# Side-chain swaps in a minibinder for a macro domain-containing protein

Target sequence: MIHTVYGNMVEAIAENDLYGRREFYVHGCNAQGAMGRGIAGEFRREYPTVWKDYRRAYLLQGLKVGDVISVELSDSWGIVFNAITQEFYGADKNVVYVDYDGLRKCFKKINKMILNWNTEFPEVVYDKVLNFPLIGAGLANGDWNIIEKIIDDEIDNSIEKVLWKLP

Starting binder sequence: MKSKDEVLDKMAELTDKAEKAGMSPEADKKLRKLIQEFNASEDDEEREEIKNEFLKVVKQVFKNSGDSGDFDDDFDDDFFDFDF

The binder's first two helices meet a helical patch of the target, where R55 and R56 offer positive charge and Y58, L59 and L60 offer nonpolar surface. All structures and binding outcomes here are computed, not measured. Every swap is in the binder.

## I35L + Q36I

In helix 2, I35 rests against target L59 and L60, and Q36 against target L60 and Q61. Do these swaps strengthen the predicted hold?

Prediction: No, binding weakens, and no reliable pose emerges. The new shapes may fit the leucines poorly, though either swap could be responsible.

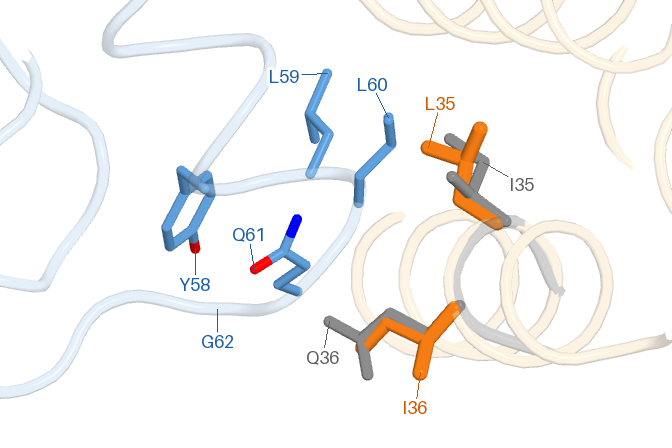
I35L + Q36I overlaid on the earlier pose near target L59, L60 and Q61, with old side chains gray, new ones orange and target residues blue. These views use one predicted model apiece and draw its polar contacts as dashes; the text counts only contacts that most of the models share.

## E19P

E19, in helix 1, forms a salt bridge with target R55. Would one anticipate weaker binding from this variant?

Prediction: No, comparable binding is anticipated. Both E19's and binder D16's bridges to target R55 disappear, but new backbone hydrogen bonds to target R55 and R56 may compensate. The starting design stays.

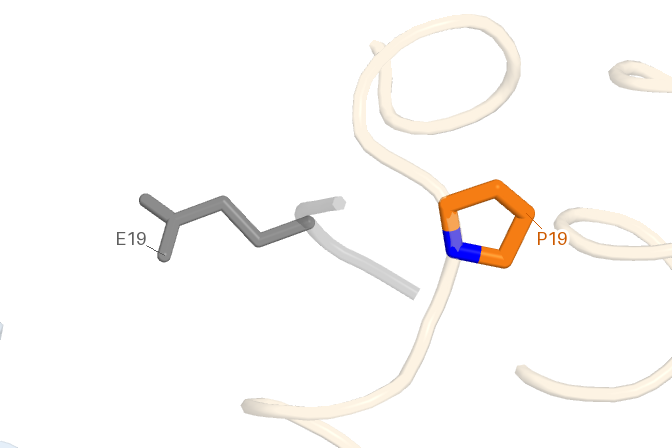
E19P, with the old binder overlaid on the new pose.

## R32Y + Q36M

Binder R32 lies against target Y58 and L59, and Q36 against target L60 and Q61. Is this variant a predicted upgrade or downgrade?

Prediction: A downgrade, with no dependable pose. Both setbacks so far replace Q36, hinting that its polar amide matters, but neither isolates it.

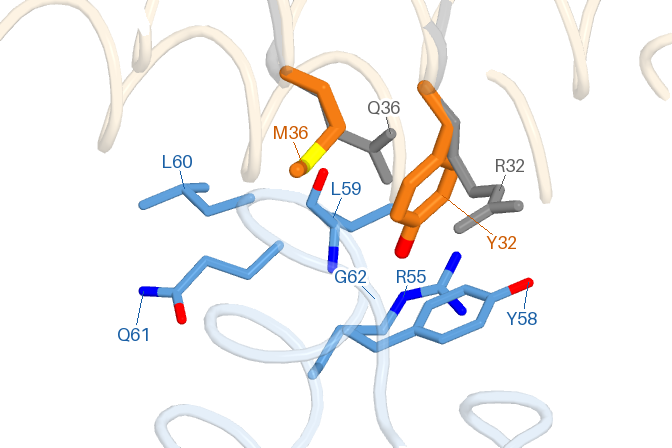
R32Y + Q36M overlaid on the earlier pose near target Y58, L59, L60 and Q61.

## D9G

D9, in helix 1, pairs with target R56. Can this variant out-bind the running best in the model?

Prediction: No, it falls short, and its placement is uncertain. Glycine removes the salt bridge and may also loosen the helix.

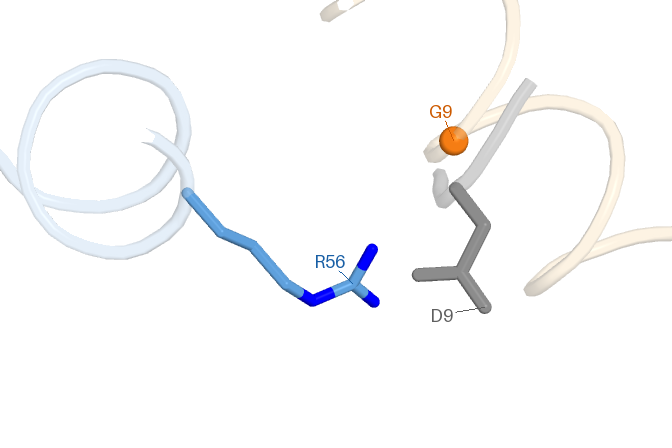
D9G beside target R56.

## K20E

K20, in helix 1, has no lasting target contact. Does this variant lose predicted affinity?

Prediction: No, it gains affinity and becomes the running best. E20 makes no lasting contact either, though binder N39 now meets target L60. Negative charge may suit this arginine-bearing patch better.

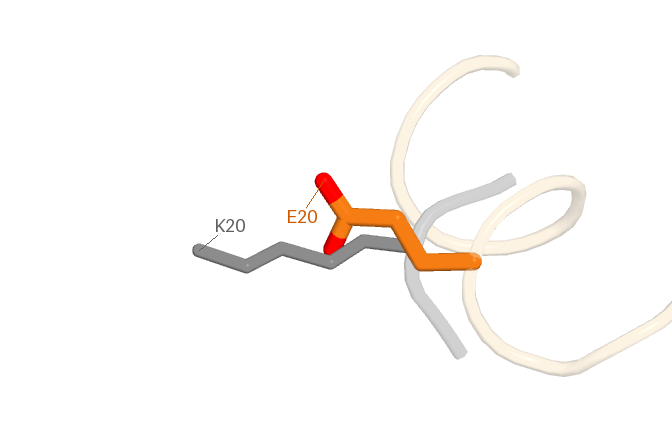
K20E on the binder.

## A12I + R32Q

Binder A12 only grazes target L59, while R32 lies against target Y58 and L59 and hydrogen-bonds to Y58. Do these swaps strengthen the predicted hold?

Prediction: Yes, greatly, and both carry forward. I12 nestles against target R56, L59 and L60. Binder Q32 keeps the packing and hydrogen-bonds to target Y58's backbone. Binder E19 shifts to target R44 and W51, while binder D28 pairs with target R55. Fuller nonpolar packing and less positive charge could both help; the credit cannot be divided.

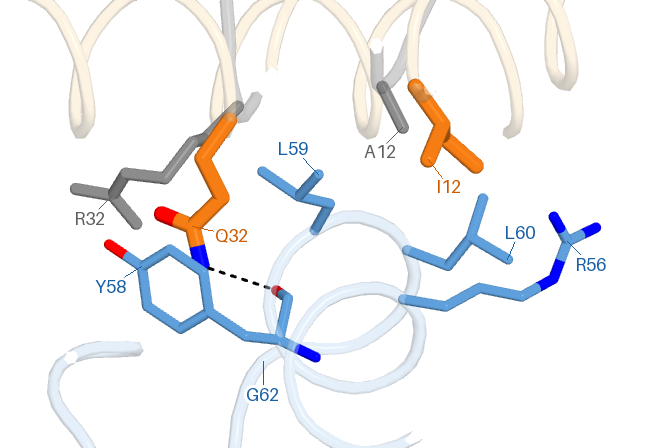
A12I + R32Q among target R56, Y58, L59 and L60.

## D76K

D76 sits in a binder loop without regular target contact. Would one anticipate weaker binding from this variant?

Prediction: No, similar binding is anticipated. K76 is equally uninvolved, so charge here seems unimportant. The swap is dropped.

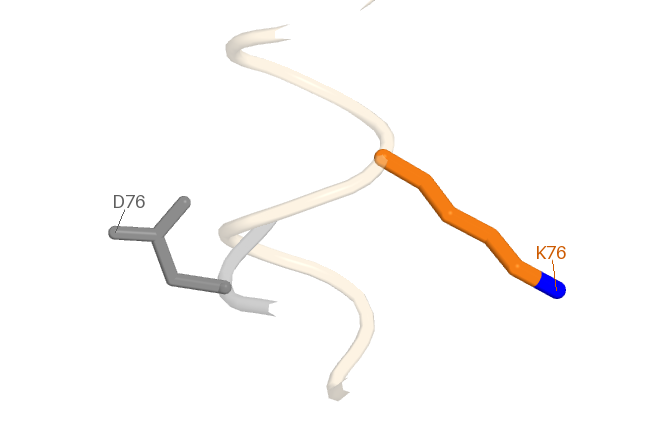
D76K, with the old binder overlaid on the new pose.

## D16T + E19A

In helix 1, D16 forms a salt bridge with target R55, while E19 pairs with target R44 and touches target W51. Is this variant a predicted upgrade or downgrade?

Prediction: An upgrade, and the new running best. T16 lies against target W51 and R55, and A19 against W51. Binder E20 now packs and hydrogen-bonds with that tryptophan, and binder Q36 hydrogen-bonds to target L59's backbone. Together, the smaller, neutral side chains may allow a fit worth more than the lost bridges.

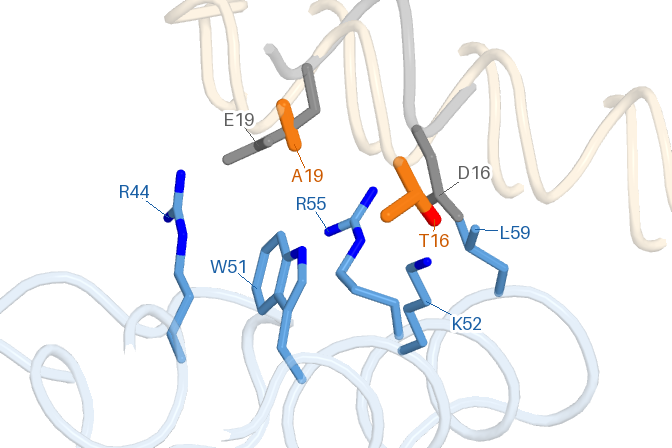
D16T + E19A near target R44, W51 and R55.

## D28S

D28, in helix 2, forms a salt bridge with target R55. Can this variant out-bind the running best in the model?

Prediction: No, it falls far short. S28 loses contact, and binder A19's packing and E20's hydrogen bond with target W51 vanish, despite new polar contacts elsewhere. With D16 already gone, D28 probably supplies a crucial charge partner for target R55.

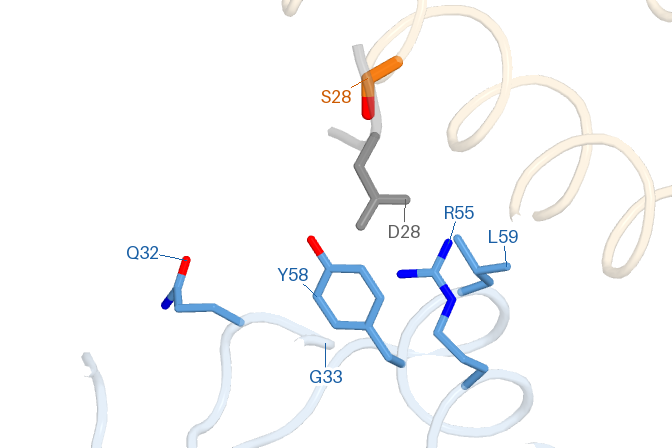
D28S near target R55, Y58 and L59.

## N39S + F71Y

Binder N39 brushes target L60; F71, in helix 4, has no persistent contact. Does this variant lose predicted affinity?

Prediction: No, affinity is preserved. S39 still brushes the leucine and Y71 stays uninvolved, suggesting both are peripheral. Neither is kept.

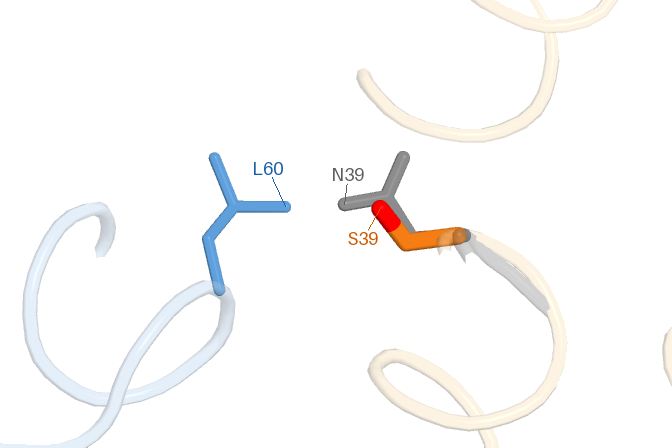
N39S beside target L60.

## F79N

F79, in helix 5, does not consistently touch the target. Does this swap strengthen the predicted hold?

Prediction: No, binding stays roughly level. N79 adds no contact, so the ring appears dispensable for binding. The running best stands.

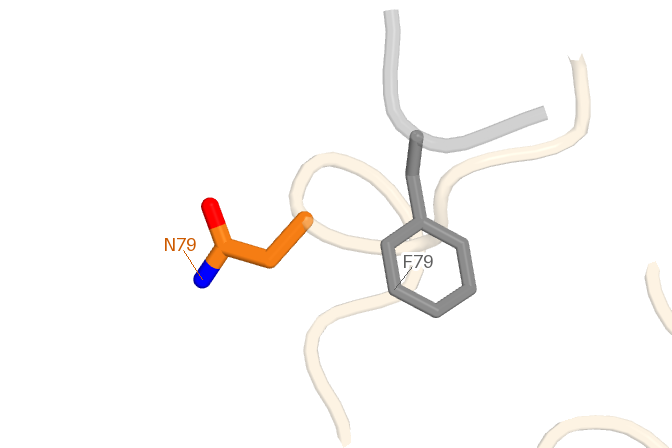
F79N, with the old binder overlaid on the new pose.

## I35V + F84N

Binder I35 rests on target L59; the terminal F84 has no stable contact. Would one anticipate weaker binding from this variant?

Prediction: No, comparable binding is anticipated. Valine, branched like isoleucine, still reaches target L59, and N84 stays free. Neither swap is retained.

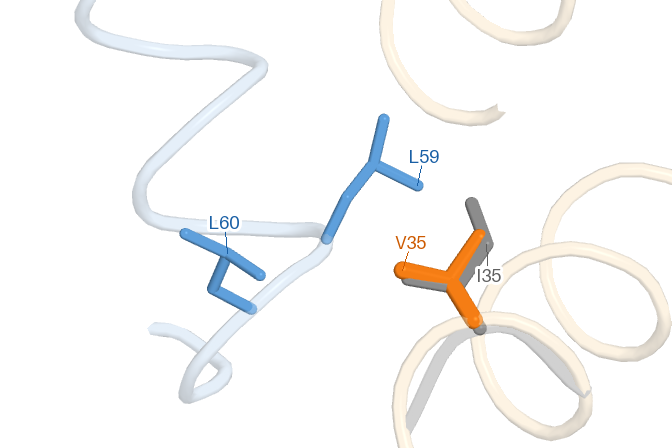
I35V near target L59 and L60.

## L8K + Q32W

Binder L8 touches target L60. Binder Q32 lies against target Y58 and L59, hydrogen-bonding to Y58's backbone. Is this variant a predicted upgrade or downgrade?

Prediction: A large downgrade. The same contacts persist, so they do not explain it. Lysine's charge beside a leucine, tryptophan's bulk, or both may be costly.

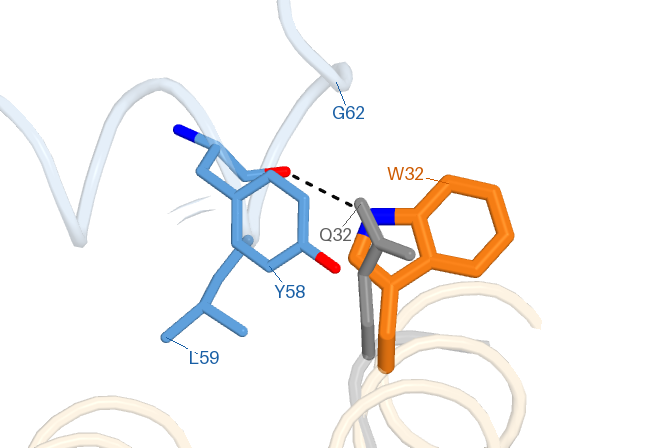
Q32W near target Y58 and L59.

## E48T

E48, in helix 3, makes no sustained target contact. Can this variant out-bind the running best in the model?

Prediction: No, it ties and is set aside. T48 also seems to lie outside the interface.

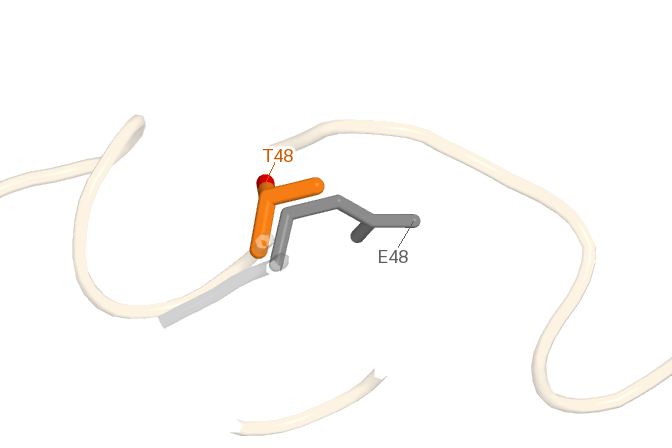
E48T on the binder.

## D70V

D70, in helix 4, has no regular partner on the target. Does this variant lose predicted affinity?

Prediction: No, affinity holds. V70 finds no partner either, which probably explains the indifference. D70 stays.

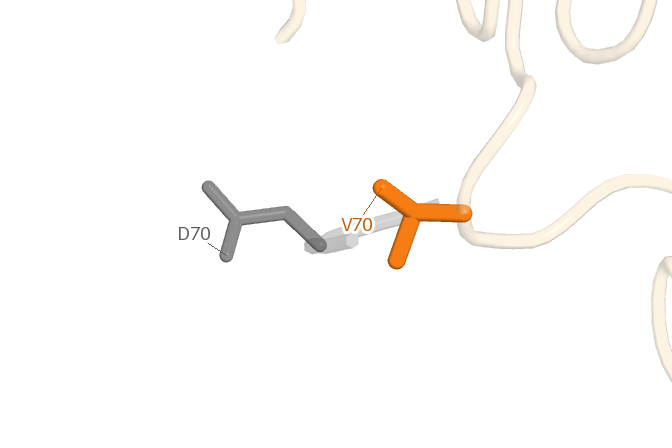
D70V, with the old binder overlaid on the new pose.

## T15A

T15, in helix 1, sits against target L59. Does this swap strengthen the predicted hold?

Prediction: No, binding barely changes. A15 keeps that contact and adds a backbone hydrogen bond to target R55, so a small side chain seems sufficient. T15 remains.

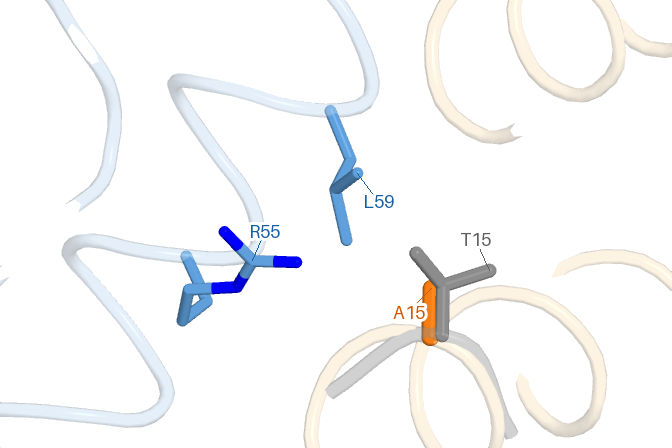
T15A near target R55 and L59.

## N39S + S68L

Binder N39 skims target L60; S68, in helix 4, lacks a lasting contact. Would one anticipate weaker binding from this variant?

Prediction: No, much the same binding is anticipated. S39 skims the same leucine and L68 gains no partner, so little seems to change. Neither is adopted.

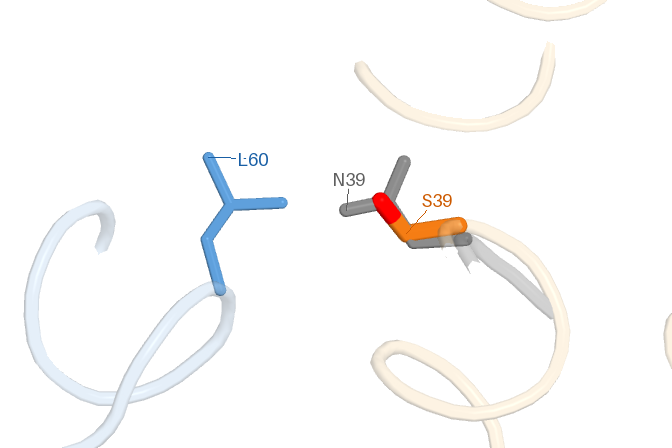
N39S next to target L60.

## I35V + F79N

Binder I35 meets target L59, while F79 has no consistent contact. Is this variant a predicted upgrade or downgrade?

Prediction: Neither; a sideways move, not carried forward. V35 maintains the packing and N79 stays uninvolved, matching their earlier behavior.

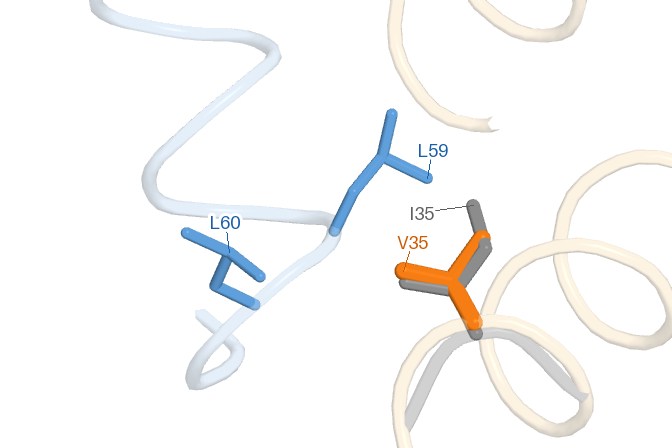
I35V beside target L59 and L60.

## What this target wants

The best design carries A12I + D16T + E19A + K20E + R32Q. It has a confidently modelled interface and is predicted to bind far better than the start.

Final binder sequence: MKSKDEVLDKMIELTTKAAEAGMSPEADKKLQKLIQEFNASEDDEEREEIKNEFLKVVKQVFKNSGDSGDFDDDFDDDFFDFDF

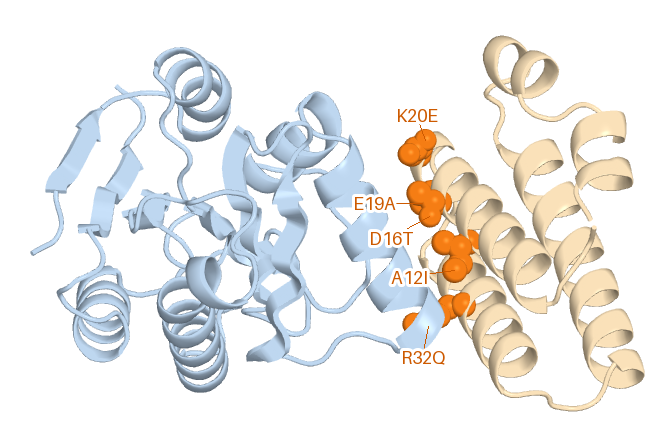
The final complex, with the target pale blue, the binder pale orange and changed side chains as orange spheres.

The predictions favor nonpolar cover for target L59 and L60 from binder L8, I12 and I35, helped by T15. Valine at 35 and alanine at 15 are tolerated. They also favor acidic partners for the arginines: binder D9 for target R56, and binder D28 for target R55.

Around target W51, the favored arrangement is small, neutral residues at binder 16 and 19, with E20 hydrogen-bonding to the tryptophan. Glutamines at binder 32 and 36 combine packing with hydrogen bonds to the target backbone at Y58 and L59, and binder K29 hydrogen-bonds to target Q32.

The predictions argue against removing the binder's acids at 9 or 28. Less certainly, since these swaps came in pairs, they disfavor lysine at 8, aromatics at 32, leucine at 35 and nonpolar replacements at 36. The swaps tried from helix 3 onward make little predicted difference.